Editing a helical minibinder against a phage replisome organizer protein

The starting design was a 78-residue minibinder made of two helices joined by a loop, with both helices lying against the target. That target was a phage replisome organizer N-terminal domain-containing protein from Erysipelotrichales, possibly just one domain of it.

Target sequence: MAETKRYYWIKLKEDFFQDDAISWIEEQKDGKECCLFYLKLCLKSLRNQGVLVRYIGDSLIPYDEKKLAEITSTRLHIVKKSIKLLSEAGLITVMDTREIQIKEFKNLVDRKLLLKR

Starting binder sequence: SERERRRERLKRKLKEKEEFAREMLEFNDEEEKEAIREAREEGLSEEQIEELREEFRRPRRIFENMLARLKRKLAALS

From the binder's first helix, Met24, Phe27 and Asn28 gathered around the target's Gln49, with Phe27 also reaching Phe105, Lys106 and Val109. From the second, Pro59, Ile62, Phe63 and Met66 covered a strip of target that included Gln49, Val51, Leu60 and Met95. Binder residues Glu23, Glu31 and Lys73 formed salt bridges to the target's Lys106, Arg111 and Asp96, respectively.

Nothing was measured in a lab, so every structure and effect here comes from computational prediction. All edits were to the binder, and each trial was compared with the baseline, the best design up to that point.

Trial 1, Pro59Glu, gave a far poorer predicted binder. The second-helix proline had rested on the target's Asn48 and Gln49. Glutamate left Asn48 but formed a salt bridge to Arg6 and hydrogen bonds to Tyr8 and Gln49, while binder Phe27 and Asn28 loosened their hold on Gln49. The new bonds looked attractive, but may not have repaid the cost of taking a larger, charged group away from water.

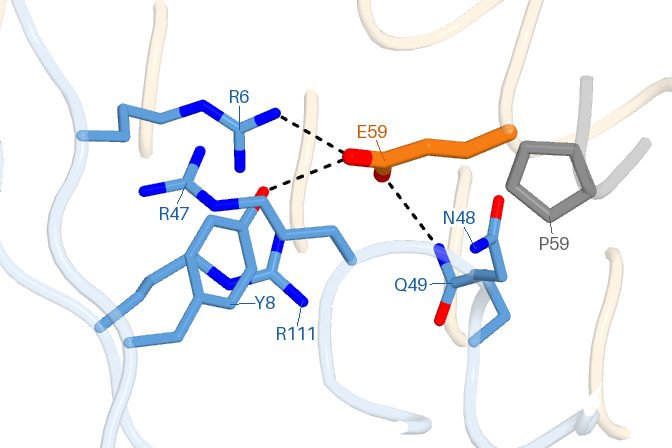
Pro59Glu near target Arg6, Tyr8, Asn48 and Gln49, with the old side chain gray, the new one orange and target residues blue. Dashes in these pictures mark polar contacts in a single prediction; some don't hold up in repeat predictions, and the text doesn't count them.

In trial 2, Lys73Met left predicted affinity about the same. Methionine still lay against the target's Asp96 but could not keep the lysine's salt bridge, suggesting that this charge pair contributed little. The start remained the baseline.

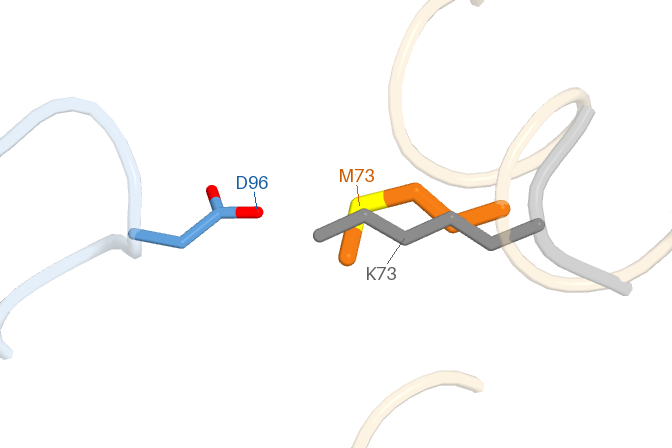
Lys73Met beside target Asp96.

With Lys17Gln in trial 3, predicted affinity rose. The first-helix lysine had no steady partner, whereas glutamine packed against the target's Met95 and Asp96 and hydrogen-bonded to the Asp96 backbone. Binder Lys13 and Leu14 also engaged Asp96, although Glu23 and Lys73 lost their salt bridges. The shorter, neutral amide probably helped this helix settle against the target loop. Gln17 was carried forward.

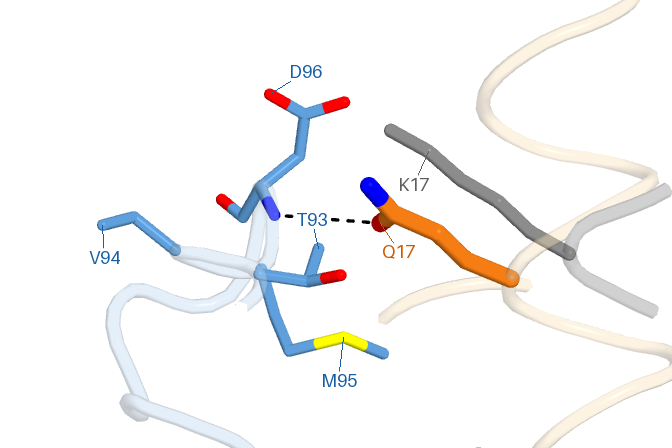
Lys17Gln beside target Met95 and Asp96.

Trial 4 combined Ala21Thr and Arg69Lys, and the result was a better predicted binder. Thr21 grazed the target's Met95, where alanine had made no steady contact. Lys69 kept the arginine's packing on target Thr97 and salt bridge to Glu99, but lost a hydrogen bond to the Thr97 backbone. These small shifts did not explain the gain, and neither edit could be credited alone. Both joined the baseline.

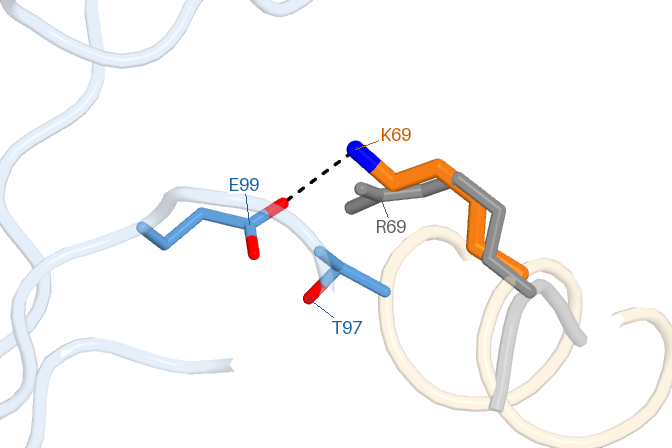
Arg69Lys beside target Thr97 and Glu99.

Glu55Asp and Arg61His, in trial 5, made no real difference to predicted affinity. On the second helix, Asp55 kept the salt bridge to the target's Arg47 and traded a hydrogen bond to Tyr8 for a bridge to Arg6. His61 packed on target Tyr55 and Leu60, which arginine had only brushed, and hydrogen-bonded to Tyr55. Neither edit was kept.

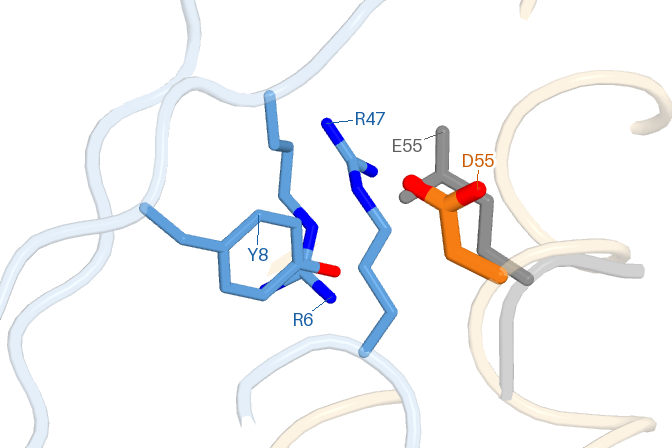
Glu55Asp among target Arg6, Tyr8 and Arg47.

Predicted affinity also held level with Glu42Met in trial 6. Glutamate, at the end of the first helix, had touched the target's Leu115, and methionine reached Leu113 as well. A nonpolar side chain suits leucines, but this patch was perhaps too peripheral to matter.

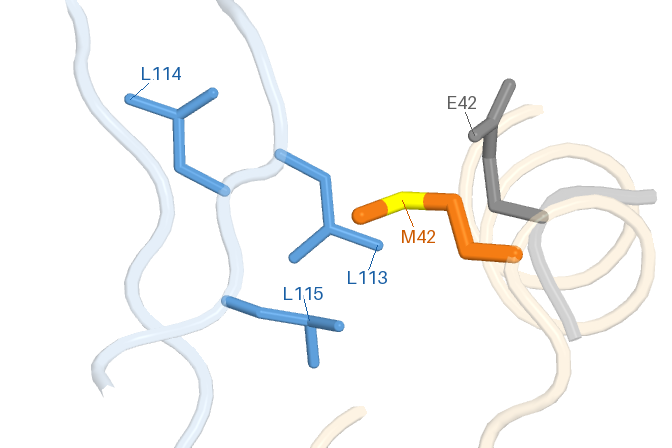
Glu42Met near target Leu113 and Leu115.

Trial 7 paired Lys69Arg with Leu70Tyr, and predicted affinity fell sharply. Arg69 recovered its hydrogen bond to the target's Thr97 backbone, and Tyr70 added Met95 to the leucine's contact with Thr97. However, binder Met66 came off target Val51, and Lys13 and Gln17 stopped packing on Asp96. The bulky ring may have crowded this corner, although the arginine could have shared the blame. The pair was discarded.

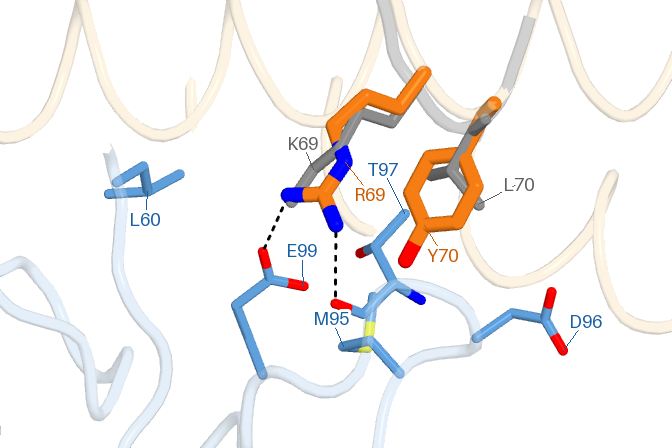
Lys69Arg and Leu70Tyr near target Met95, Thr97 and Glu99.

Asn28Ser with Ala35Gln produced a comparable predicted binder in trial 8. Serine still touched the target's Gln49 but lost the hydrogen bond. Further along the first helix, alanine had hardly reached target Arg6, while glutamine hydrogen-bonded to Arg6 and Tyr8 and packed against Arg111. Gains and losses may have cancelled. Binder Phe27 also left Gln49 and Pro59 left Asn48, so the similar losses in trial 1 probably did not explain that fall alone.

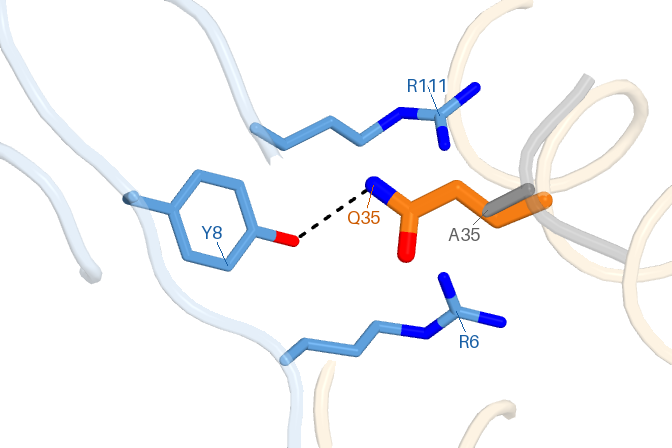
Ala35Gln beside target Arg6, Tyr8 and Arg111.

In trial 9, Gln48Arg and Arg61His left predicted affinity essentially unchanged. Arg48, early in the second helix, hydrogen-bonded to the backbone of target Thr4, which glutamine had only skimmed. His61 repeated its contacts with the target's Tyr55 and Leu60, again without evident benefit.

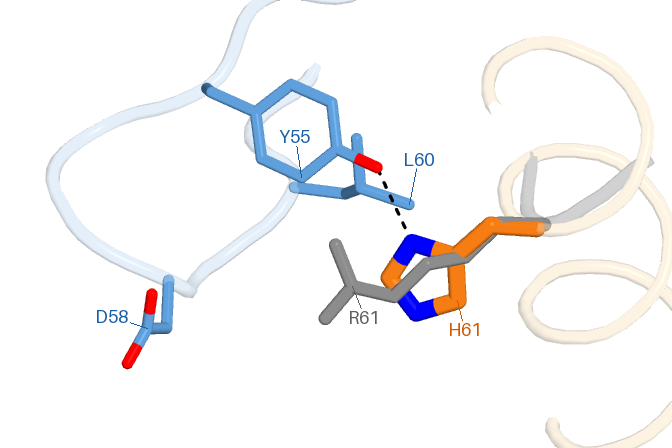
Arg61His near target Tyr55 and Leu60.

Trial 10, Met66Lys, yielded a poorer predicted binder. Methionine had packed against the target's Val51, Met95 and Glu99. Lysine gained a hydrogen bond to Gln101 but let go of Val51, and binder Lys69 lost its salt bridge to Glu99. A charged tip likely suited this partly hydrophobic patch less well, so Met66 stayed.

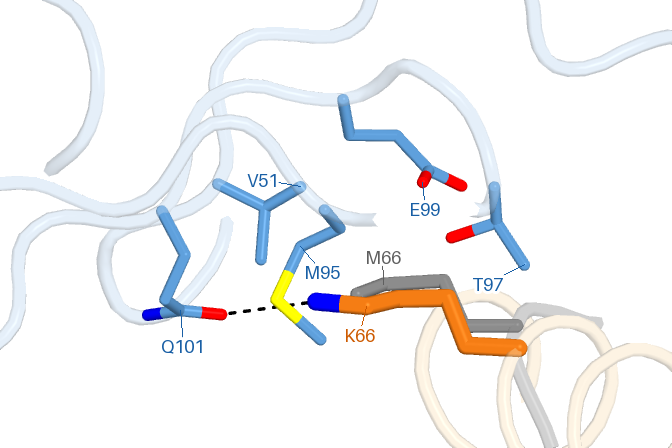
Met66Lys among target Val51, Met95, Glu99 and Gln101.

Ala35Thr had little effect on predicted affinity in trial 11. Threonine packed against the target's Arg6 more fully than alanine, without a payoff. Binder Gln17 also gained a further hydrogen bond to target Asp96, but this appeared in both level and poorer variants, so it was a weak guide.

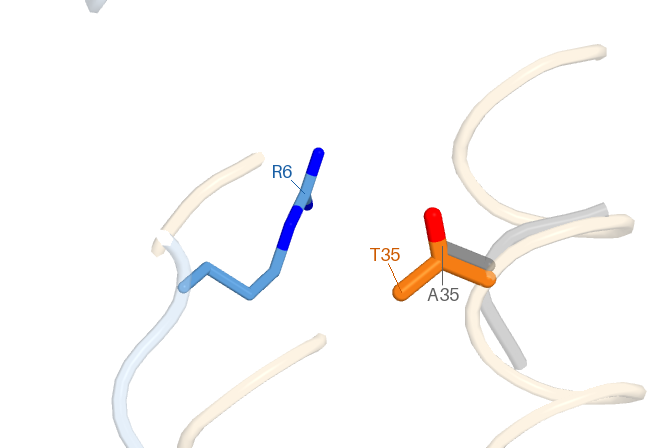
Ala35Thr beside target Arg6.

Trial 12, Glu51Ala, was an equally good predicted binder. Neither side chain at this second-helix position touched the target steadily, so removing the charge presumably took nothing from the interface.

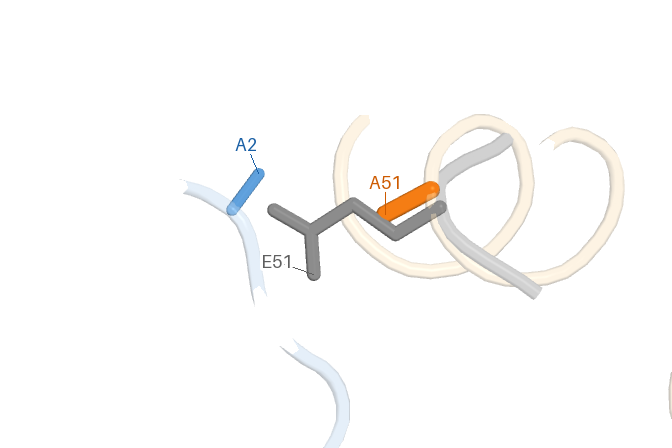
Glu51Ala near target Ala2.

With Glu31Met in trial 13, predicted affinity stayed about where it was. Methionine kept the packing on the target's Arg111 but gave up the salt bridge. Binder Glu34, a helical turn away, formed one instead, which may have covered the loss.

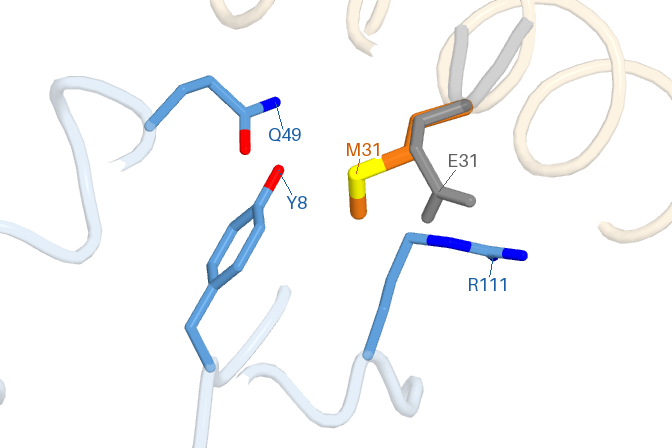
Glu31Met near target Tyr8, Gln49 and Arg111.

Predicted affinity fell in trial 14, which made the edits Glu55Asn and Phe56Leu. Glutamate had held the target's Tyr8 and Arg47, but asparagine found no steady partner. Leu56 packed on target Arg6, where phenylalanine had lightly touched Tyr8 and Gln49, and binder Arg58 and Pro59 lost contact with Asn48. Since the Asp55 variant had held level, losing the negative charge was a plausible cause, though the leucine could not be excluded. Both edits were dropped.

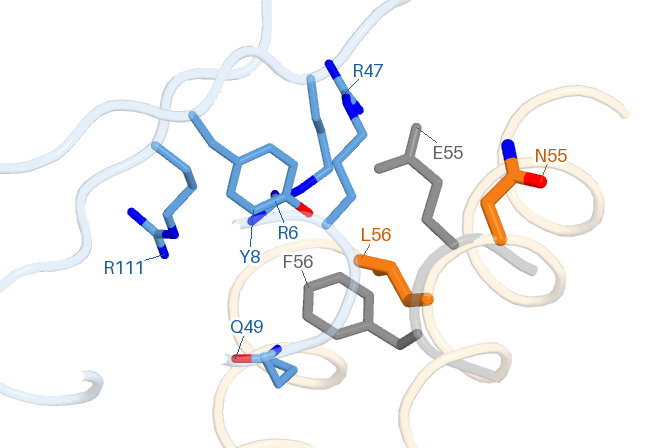
Glu55Asn and Phe56Leu near target Arg6, Tyr8, Arg47 and Gln49.

Trial 15 brought Lys13His and Phe63Leu, with no appreciable change in predicted affinity. His13 replaced the salt bridge to the target's Asp96 with a hydrogen bond. The smaller Leu63 stayed on target Gln49 but no longer reached Val51. Apparently neither the charge nor the phenyl ring was essential.

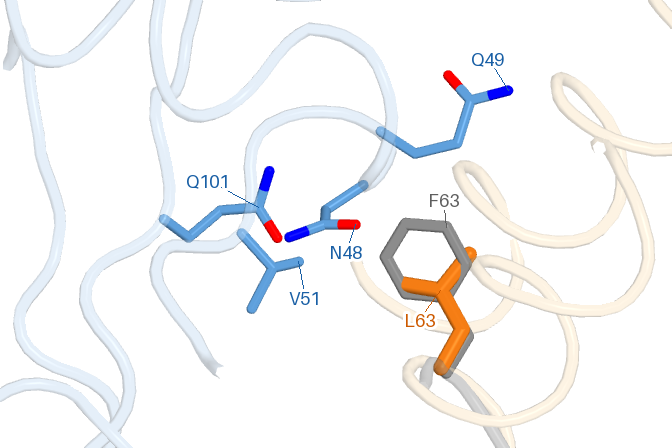
Phe63Leu beside target Gln49 and Val51.

Gln17Arg, in trial 16, made the design a poorer predicted binder. Arginine packed on the target's Thr93 and Met95 and formed a salt bridge with Asp96, but lost the glutamine's backbone hydrogen bond. Binder Lys13 and Leu14 lost their Asp96 contacts too. Both long, positive side chains had now done worse here than glutamine, suggesting that fit against the backbone mattered more than opposite charges. Gln17 was retained.

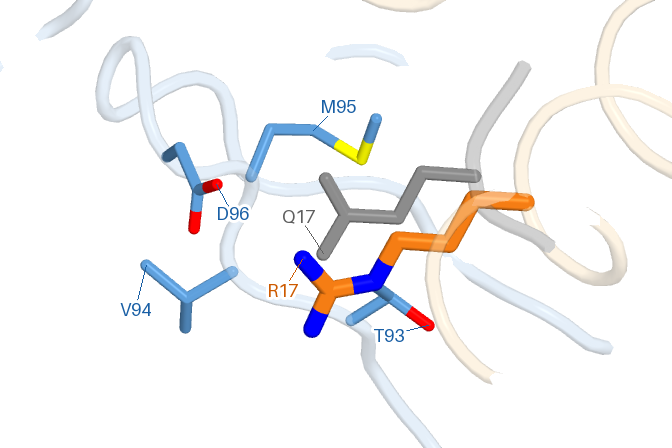
Gln17Arg beside target Thr93, Met95 and Asp96.

In trial 17, Phe20His barely moved predicted affinity. The first-helix phenylalanine had lain against the target's Gln101 and Lys103, which histidine only grazed. A hydrophobic ring probably gained little from those polar neighbours.

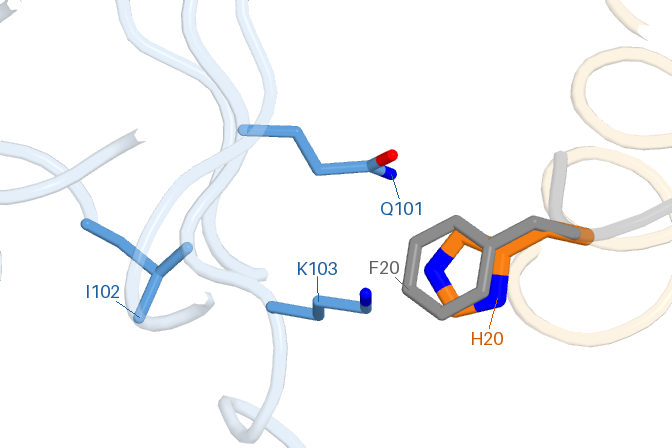
Phe20His near target Gln101 and Lys103.

Ile62Leu gave a similar predicted binder in trial 18. Leucine lost contact with the target's Asn48 but still covered Val51, Val53 and Leu60. This hydrophobic cluster seemed to accept either branching pattern.

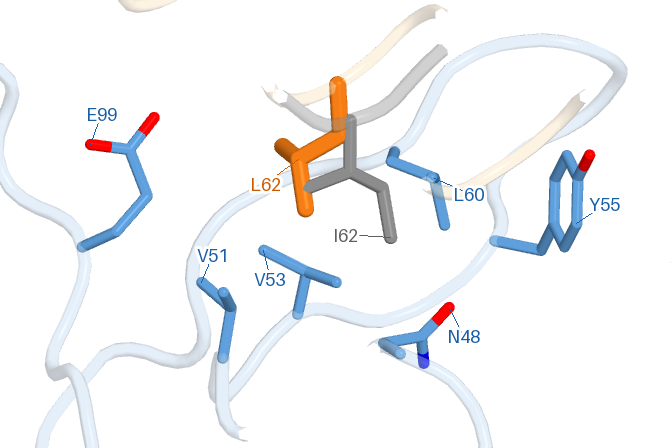
Ile62Leu against target Val51, Val53 and Leu60.

For Leu44Met in trial 19, predicted affinity remained much the same. Leucine, in the binder's connecting loop, had packed on the target's Thr4, while methionine made no steady contact. That outlying contact appeared dispensable.

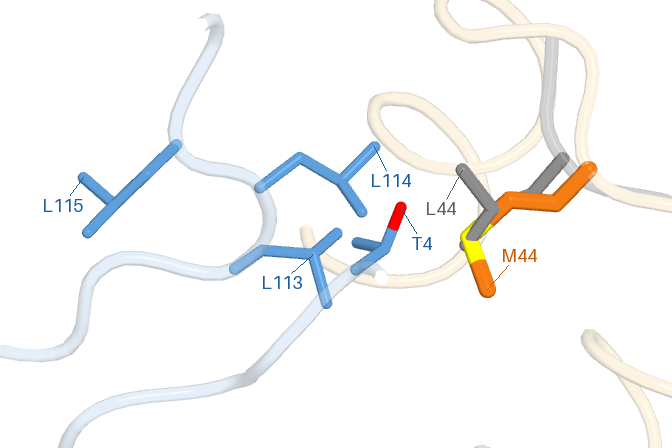
Leu44Met near target Thr4, Leu113 and Leu115.

The best design overall was the one from trial 4, carrying Lys17Gln, Ala21Thr and Arg69Lys. It was a far better predicted binder than the start, and its interface was modelled with confidence.

Final binder sequence: SERERRRERLKRKLKEQEEFTREMLEFNDEEEKEAIREAREEGLSEEQIEELREEFRRPRRIFENMLAKLKRKLAALS

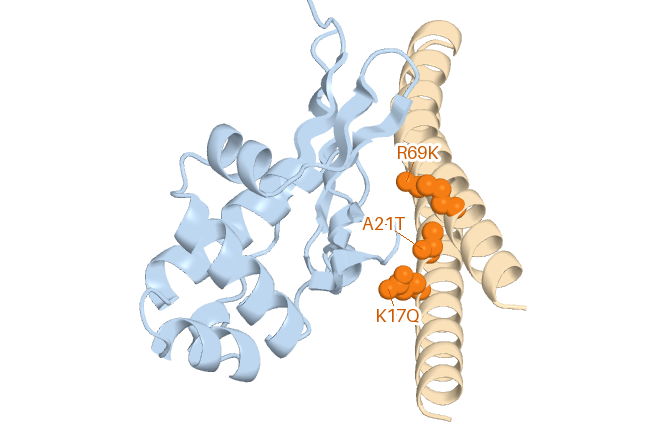
The whole final complex, with the target pale blue, the binder pale orange and side chains that differ from the start as orange spheres.

For this target, the predictions favored a neutral glutamine at binder position 17, reaching the target's Asp96 backbone with binder Lys13 and Leu14 alongside. On the second helix they favored nonpolar side chains over the target's Val51, Val53, Leu60 and Met95, namely isoleucine or leucine at 62 and methionine at 66. Proline was preferred to glutamate at 59, and an acid at 55 appeared useful opposite target Arg47. Thr21 and Lys69 were favored as a pair. Binder Phe27 lay against target Gln49, Phe105, Lys106 and Val109 in both the starting and final designs, but was never edited, so its importance remained untested.

The predictions argued against long positive side chains at binder position 17, lysine at 66, glutamate at 59, Arg69 together with Tyr70, and Asn55 together with Leu56. Positions 20, 31, 35, 42, 44, 51 and 73 each tolerated a lone edit without gaining from it. Extra hydrogen bonds and salt bridges often brought no predicted benefit, so a new contact was best judged alongside what its neighbours lost.